The target is Transportin-1.

Target sequence: MPAALYNSMDKYLQGLFVLANDPVAEVRKLVCAAFVQLTEVLPSSIEPHLRNVMEYMLQVNKDPDEEVALEACEFWSAYCDAQLPPDNLKELLPRLIPVLLSNMAYADDDESLLDAEVVFC

Starting binder sequence: SLKELFLELYELIKDGDDDKEKIKKIIDEAEKLLKKNPFENPKPFRTFFKLIKYVYFKDEIKQ

Modelled complex:
């Protein structure tokens, strides 16, 4: 990868991480969508930062805004489609499953899934 | 129930029990329940099944 492209990508990703904690949900959703697009189109840009991006997306799944949390689900789908390392994903599954279960329970406000998340973490 | 199925699956994965036949049965049953009573937001379920299949069944479906 040319050094100029690599340096520009790093600055872009750093800017995304700064905006990732923005108090406005629409900004957080757009940041997450940018990571999804990079994973779909240019997964090599994600691979050097894969651990940090995966940890970030795990937190986005916990976002109180449903649309933001849904966008994190798109990242995990793109992870699979881009054939990123399955072993890294397998290691994360014990932490990711309770979070996804929490996302599924929005309609019922199910406290049992929240308790499971705490216990499993 | 759907919650019980997912908790059973989590227990298998947490313990490192790679019983793929049991994992497959749990996923198949959960997908049936979702088709009968779909949630307003089905995307977390679709993503969940895709992740499990990618991790556990990508290389072993040939058998």
């Amino acid at each position: 990868m040319p050094a100029a492209l690599y340096n520009s990508m790093d600055k872009y990703l750093q800017g995304l991480f700064v905006l990732a904690n923005d108090p406005v949900a629409e900004v957080r959703k757009l940041v997450c969508a940018a990571f999804v697009q990079l994973t779909e189109v240019l997964p090599s840009s994600i691979e050097p930062h894969l651990r940090n991006v995966m940890e970030y997306m795990l937190q986005v799944n916990k976002d109180p805004d449903e649309e933001v949390a849904l966008e994190a689900c798109e990242f995990w789908s793109a992870y699979c489609d881009a054939q990123l390392p399955p072993d890294n994903l397998k290691e994360l599954l014990p932490r990711l499953i309770p979070v996804l279960l929490s996302n599924m329970a929005y309609a019922d406000d199910d406290e049992s899934l929240l308790d499971a998340e705490v216990v499993f973490c | 129930s759907l919650k019980e199925l997912f908790l059973e699956l989590y227990e298998l994965i947490k313990d490192g029990d790679d019983d793929k036949e049991k994992i497959k049965k749990i996923i198949d049953e959960a997908e049936k329940l979702l088709k009968k009573n779909p949630f307003e937001n089905p995307k977390p379920f679709r993503t969940f099944f895709k992740l499990i299949k990618y991790v556990y069944f990508k290389d072993e479906i040939k058998q």

All structures here are modeled, and every effect on binding is computed from them rather than measured.

The first variant carries K43V, in the binder's third helix, where Lys43 lies against the target's Cys73 and forms a salt bridge with its Glu74. Computed binding stays about level. The shorter, uncharged valine loses the salt bridge and only grazes both residues, which suggests that this charge pair adds little. The starting sequence remains the best design so far.

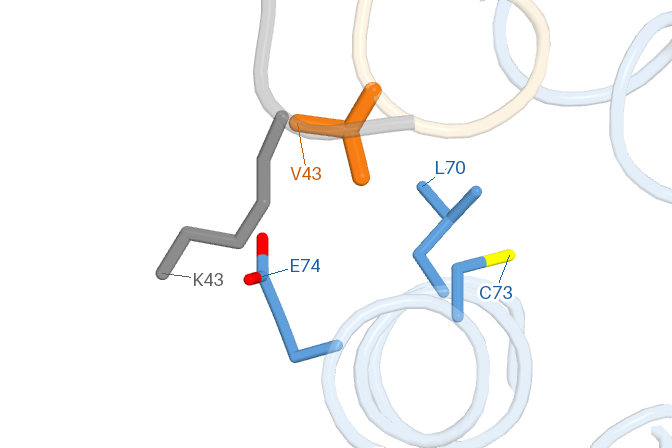
K43V beside target Leu70, Cys73 and Glu74, with the old side chain in gray, the new one in orange and the target's residues in blue. Here and below, any dashes link polar atoms that lie close in one sampled model; only those that persist from model to model count as bonds in the text.

In the binder's first helix, F6M replaces a phenylalanine that rests on the target's Leu101 and Met104. The prediction is essentially unchanged, and Phe6 stays. Methionine reaches the same residues, so a flexible nonpolar chain appears able to stand in for the ring on this hydrophobic patch.

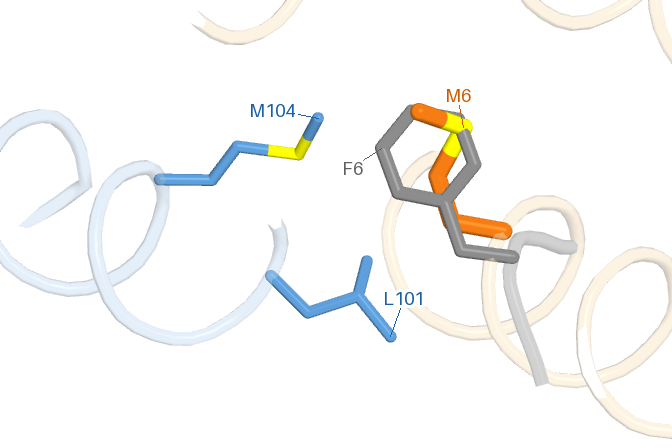
F6M with target Leu101 and Met104.

K50M alters a third-helix lysine that hydrogen-bonds to the target's Ser77, lies along Cys80 and pairs with Asp81. The variant comes out even in the prediction and is not kept. Methionine preserves the packing against Ser77 and Cys80 without either polar interaction. Those bonds may gain little over what the same groups can make with water.

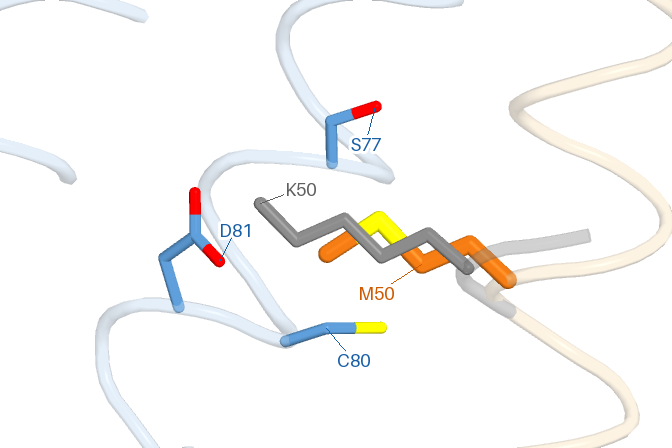
K50M with target Ser77, Cys80 and Asp81.

The next variant combines F6I, L51W and V55I. The binder's Phe6 touches target Leu101 and Met104; in the third helix, Leu51 meets target Trp76 and Leu89, and Val55 meets target Leu89, Lys90 and Leu93. Together the substitutions are predicted to impair binding, and all are dropped. Trp51 extends to the target's Leu92, Leu93 and Leu96, and Ile55 keeps valine's partners, but Ile6 loses Met104. The binder's Tyr10, Ile13 and Pro44 also give up some packing. Extra bulk may disturb the fit elsewhere, although no single substitution can be blamed.

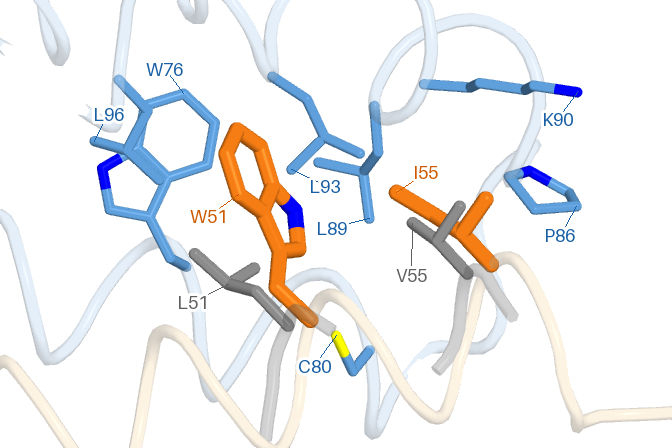
L51W and V55I among target Trp76, Leu89, Lys90, Leu93 and Leu96.

Y10H changes a first-helix tyrosine that covers the target's Pro94, Ile97, Pro98 and Phe120 and hydrogen-bonds to the Phe120 backbone. Computed binding holds steady, so Tyr10 is retained. Histidine touches the same residues and bonds to the Pro94 backbone instead, while the binder's Tyr54 gains a bond to the backbone of target Gln83. A smaller ring seems sufficient here.

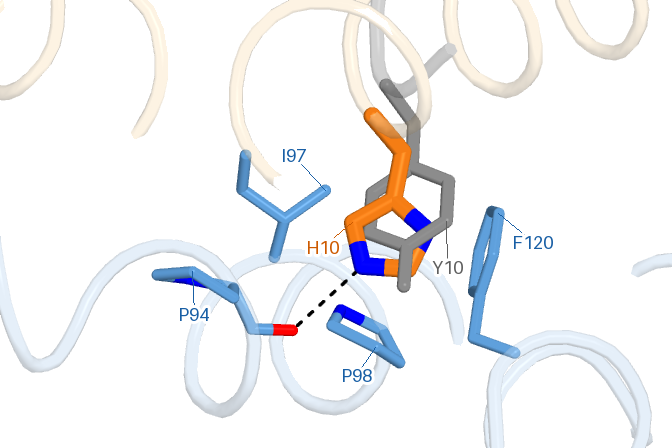
Y10H with target Pro94, Ile97, Pro98 and Phe120.

Asp18, in a binder loop, forms a salt bridge with the target's Lys90, and D18E lengthens it by one carbon. This makes no appreciable difference to the prediction and is set aside. Glutamate keeps the bridge, probably because both partners are flexible, while the binder's Leu7 and Tyr10 lose their packing against target Phe120.

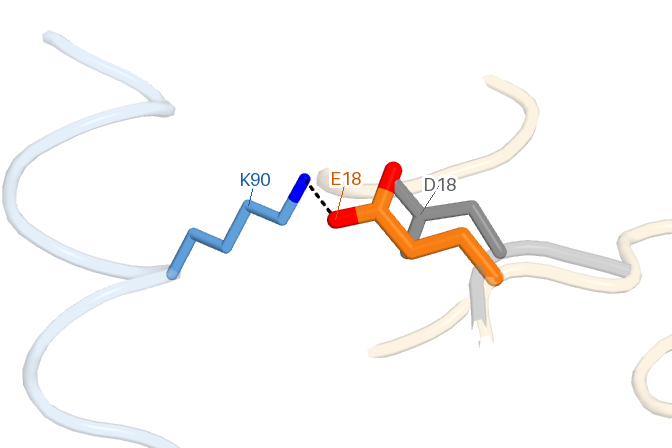
D18E beside target Lys90.

I52L moves the branch point of a third-helix side chain that only brushes the target's Leu93 and Ile97. Predicted binding is much the same, and Ile52 stays. Leucine has just a glancing contact with Leu93, so neither isomer appears to bury much surface in this design.

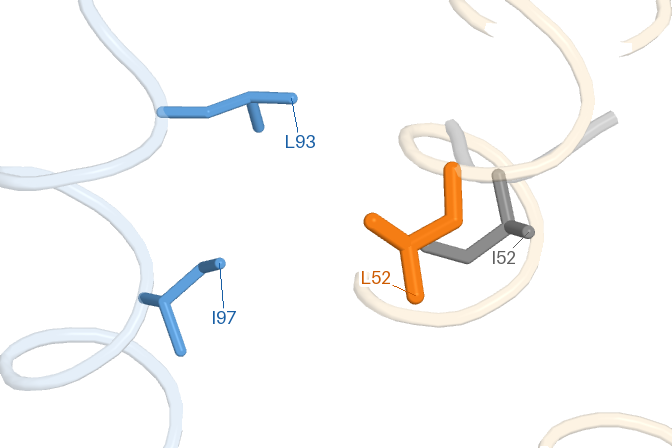
I52L near target Leu93 and Ile97.

With L7Q, a polar amide replaces a first-helix leucine that leans on the target's Phe120. The variant ties with the best design so far in the prediction and is not adopted. Glutamine finds no lasting partner on the target, implying that the leucine's contact is dispensable.

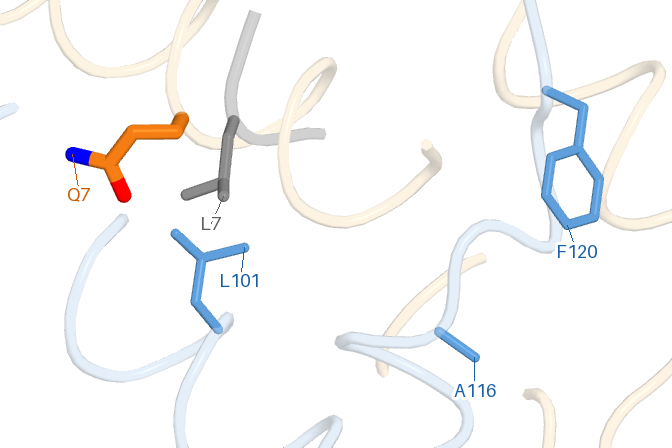
L7Q with target Leu101, Ala116 and Phe120.

K3Q, N41R and K43M come as a set. The binder's first-helix Lys3 skims target Ser112, its loop residue Asn41 skims target Glu66 and Leu70, and its Lys43 contacts target Cys73 and Glu74. Computed binding hardly moves, and none is carried forward. Gln3 makes only faint contacts, Arg41 has no stable partner, and Met43 lies across the target's Leu70, Cys73 and Glu74. As with valine at position 43, losing the salt bridge seems to cost little.

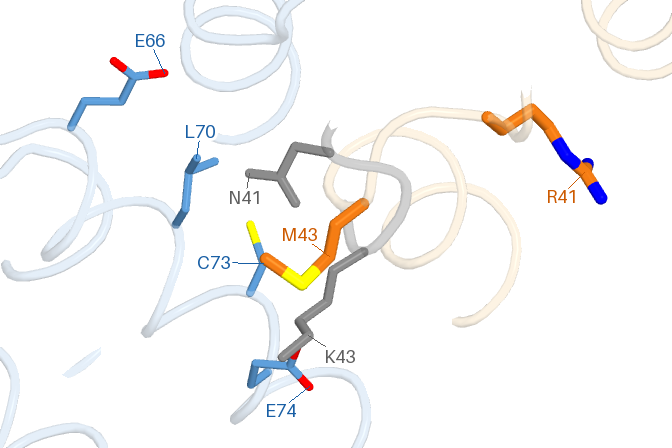
K43M and N41R with target Glu66, Leu70, Cys73 and Glu74.

Another variant joins K3R to the third-helix substitutions Y54Q and Y56I. The binder's Lys3 is at the fringe of target Ser112, and its Tyr56 rests on target Lys90. Its Tyr54 sits among target Tyr79, Cys80, Gln83, Pro86 and Leu89, with a hydrogen bond to the Leu84 backbone. Computed binding goes down sharply, and the variant is discarded. The binder can no longer be placed reliably on the target, so its new contacts are unknown. Removing the well-surrounded Tyr54 ring is the likeliest cause, but that substitution is not tested alone.

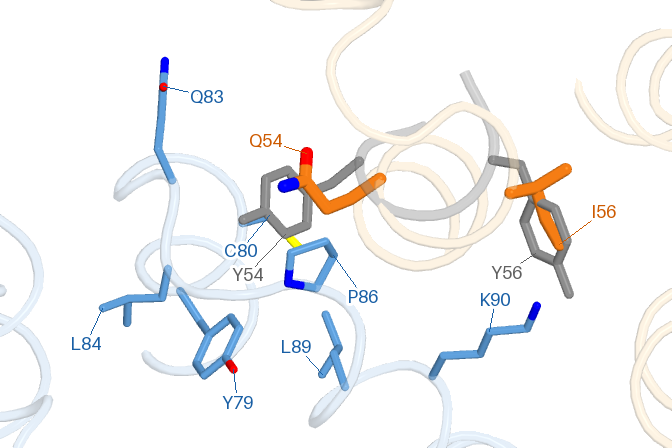
Y54Q and Y56I with target Tyr79, Cys80, Gln83, Leu84, Pro86, Leu89 and Lys90.

Y10F removes the hydroxyl from the binder's Tyr10, which bonds to the backbone of target Phe120. The effect on predicted binding is negligible, and tyrosine stays. Phenylalanine lets go of Phe120 but still covers the target's Pro94, Ile97 and Pro98. Taken with the histidine result, this suggests that the position tolerates different rings and does not depend on that hydrogen bond.

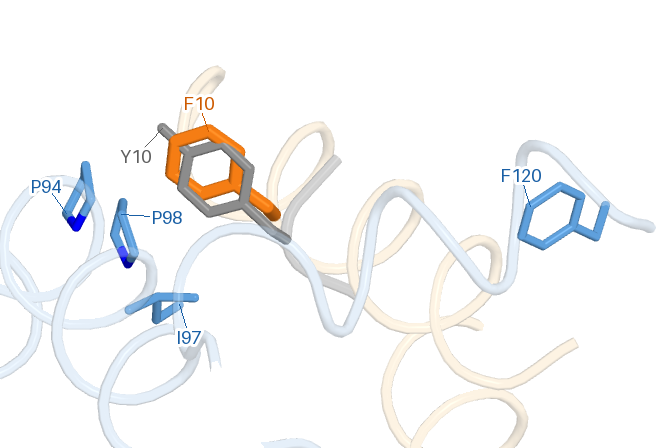
Y10F with target Pro94, Ile97, Pro98 and Phe120.

Near the start of the binder's third helix, P44R replaces a proline that touches the target's Leu70, Cys73, Asn103 and Met104. This substitution is predicted to improve binding, and the variant becomes the best design so far. Arg44 keeps contact with Leu70, forms a salt bridge with target Glu66 and hydrogen-bonds to the backbones of target Val99 and Leu100. Its long reach and positively charged tip probably explain the gain, since they engage an acid and backbone carbonyls that proline cannot bond to.

Other contacts adjust as well. The binder's Leu2, Phe45 and Thr47 pick up target Tyr106, Leu101 and Leu100, respectively, while its Phe6 leaves Met104, its Phe48 leaves Leu100, and Thr47 loses a hydrogen bond to the Cys73 backbone.

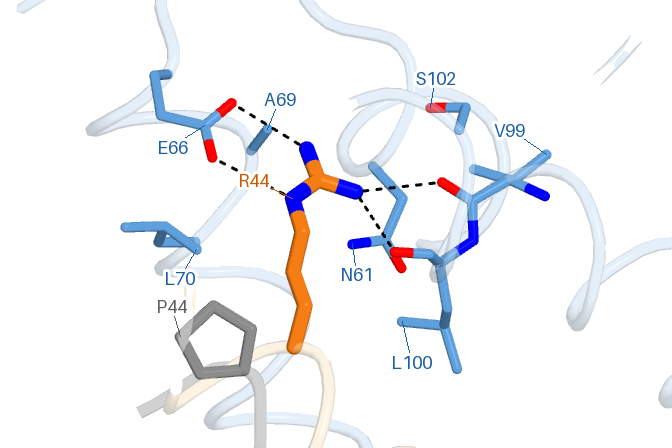
P44R with target Glu66, Leu70, Val99 and Leu100.

On the Arg44 design, K43R, F45V and L51M all alter the third helix. Lys43 pairs with target Glu74, Phe45 covers target Leu101 and Met104, and Leu51 contacts target Trp76, Leu89 and Leu96. The variant comes out behind in the prediction and is dropped. Arg43 keeps the salt bridge and Met51 keeps leucine's partners, but Val45 no longer reaches Leu101, and Arg44 loses its bond to target Val99. The smaller side chain at position 45 is a plausible cause, though the combination leaves that open.

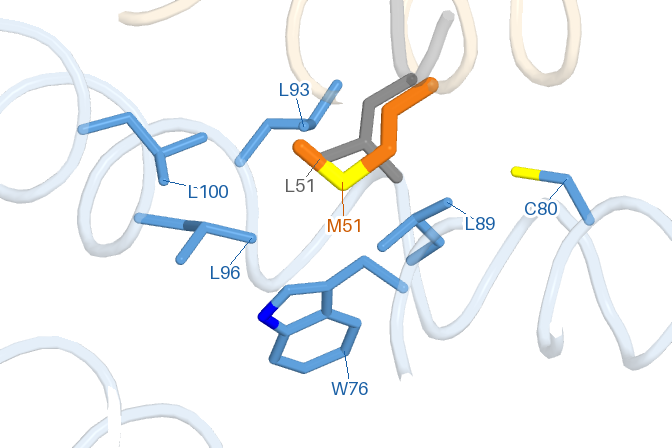
L51M among target Trp76, Cys80, Leu89, Leu93, Leu96 and Leu100.

L2I reshapes a leucine at the beginning of the binder's first helix that touches the target's Tyr106. Computed binding is about unchanged, so Leu2 remains. Isoleucine leaves Tyr106 and only brushes target Met104. The binder's Lys3 and Phe6 settle against Met104, perhaps offsetting the loss.

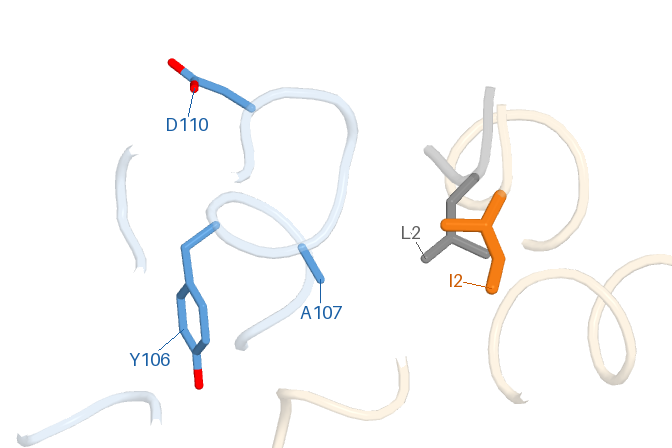
L2I near target Tyr106, Ala107 and Asp110.

Next come L33Y, L51M and I52V. Leu33, in the binder's second helix, has no regular contact with the target; Leu51 meets target Trp76, Leu89 and Leu96; and Ile52 grazes target Leu93 and Ile97. The prediction shows no clear change, and the set is not kept. Tyr33 stays out of the interface, Met51 adds target Cys80 and Leu93, and Val52 rests on Leu93. The binder also shifts, trading contacts along its first helix, so gains and losses may cancel. Methionine appears tolerable at position 51, at least in this company.

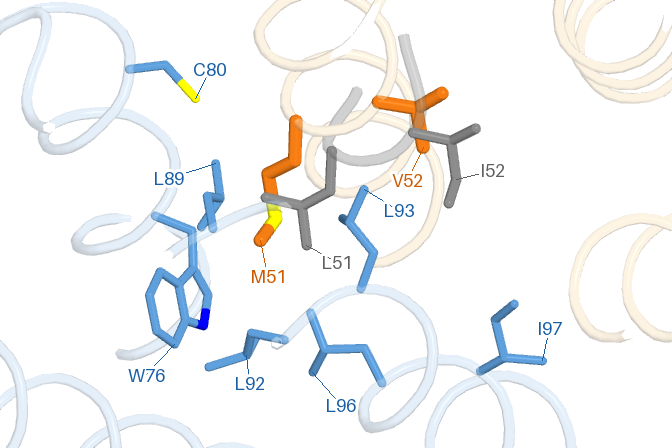
L51M and I52V with target Trp76, Cys80, Leu89, Leu93, Leu96 and Ile97.

F48V is tried with I61F and K62N. In the third helix, Phe48 lies against the target's Ile97 and Leu101, whereas Ile61 and Lys62, in the binder's tail, have no persistent partners on the target. Computed binding goes up, and all three substitutions pass into the best design so far. Val48 contacts target Leu100 and Leu101, Phe61 reaches target Cys80, and Asn62 skims target Gln83. The binder's Leu51 gains target Leu93, although its Tyr10 loses target Ile97 and a bond to the Pro94 backbone. A smaller residue at 48 may seat the helix better, or the tail may add useful nonpolar contact; the variant cannot separate these effects.

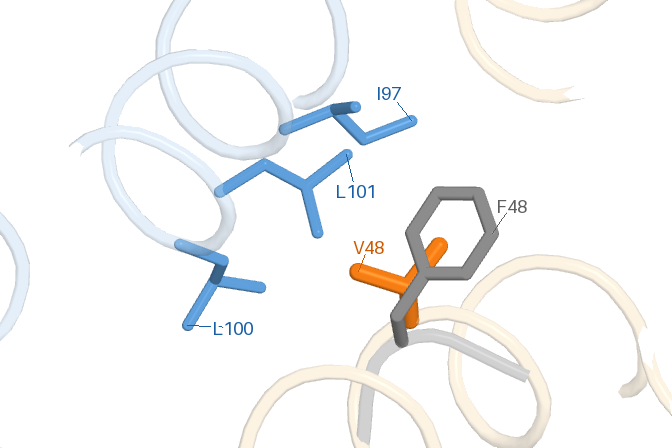
F48V with target Ile97, Leu100 and Leu101.

F6M is now made in this design, where the binder's Phe6 rests only on the target's Leu101. The variant comes out ahead in the prediction and takes over as the best design so far. Met6 touches the same Leu101, so its own contacts do not explain the gain. Nearby, the binder's Tyr10 recovers target Ile97 and its bond to the Pro94 backbone, and its Ile52 also meets Ile97, though its Ile13 loses Pro94. The flexible methionine may let these neighbors settle. Since F6M is neutral in the starting design, the benefit seems to depend on the substitutions adopted in between.

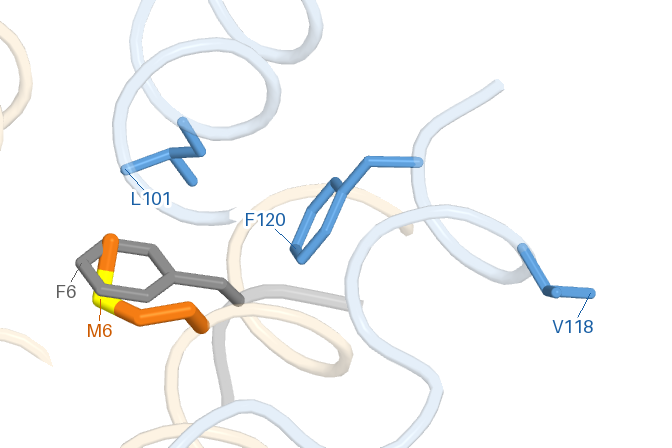
F6M with target Leu101, Val118 and Phe120.

E40L, F45Y and V48T change a binder loop glutamate with no settled target contact, the phenylalanine over target Leu101 and Met104, and the valine against target Leu100 and Leu101. Predicted binding remains about where it was, and the substitutions are left out. Leu40 reaches target Asp108, Tyr45 keeps phenylalanine's partners, and Thr48 moves to target Ile97. The binder's Arg44 adds a bond to the backbone of target Asn61. These additions may simply balance the packing lost at position 48.

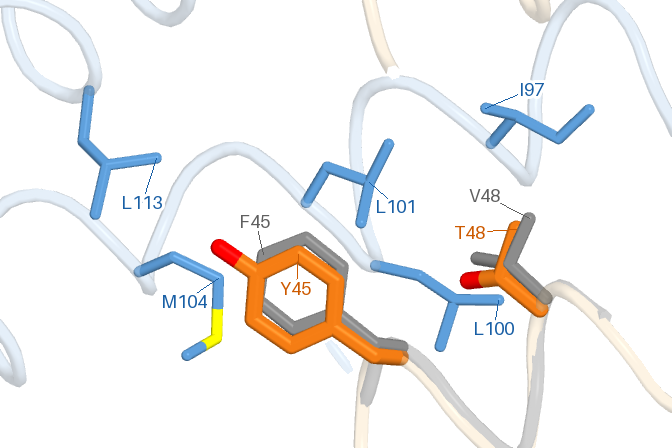
V48T and F45Y with target Ile97, Leu100, Leu101 and Met104.

The best design overall carries F6M, P44R, F48V, I61F and K62N. It comes out far ahead of the start in the prediction, and its interface is modeled with confidence.

Final binder sequence: SLKELMLELYELIKDGDDDKEKIKKIIDEAEKLLKKNPFENPKRFRTVFKLIKYVYFKDEFNQ

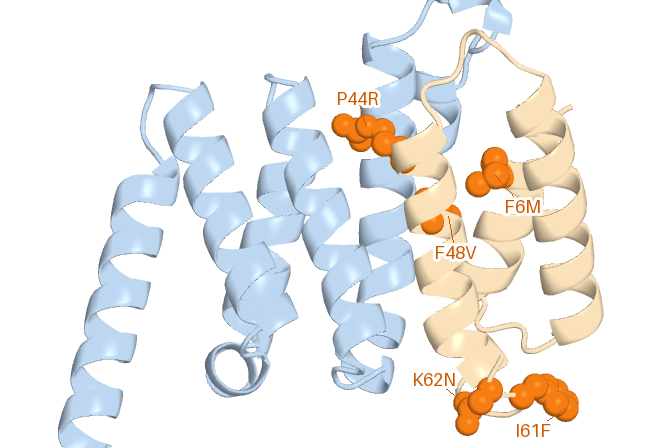
The whole final complex, with the target in pale blue, the binder in pale orange and the side chains that differ from the start as orange spheres.

For this target, the predictions favor a largely nonpolar third helix anchored at both ends. At one end, binder position 44 favors arginine, which reaches the target's Glu66 and the backbone of Val99 and Leu100. At the other, the binder's Tyr54 fills the site around target Tyr79, Cys80 and Pro86, and is best preserved, although the evidence comes from a combined variant. Between and beside them, the modeled interface suits an aromatic ring at binder position 45, a small nonpolar residue at 48 (favored together with Phe61 and Asn62), and modest aliphatic side chains at 51 and 55. The first helix contributes a ring at position 10, over target Pro94 to Pro98, and a nonpolar residue at 6 against target Leu101, with methionine preferred once the other substitutions are present.

The predictions are largely indifferent to the salt bridges from binder positions 43 and 50 and to the leucine at 7. They disfavor the combinations that strip the rings from 54 and 56, shrink 45 alongside changes at 43 and 51, or enlarge 51 and 55 while placing isoleucine at 6. Added contacts alone do not ensure better computed binding, and a neutral substitution can be worth retesting after its surroundings change.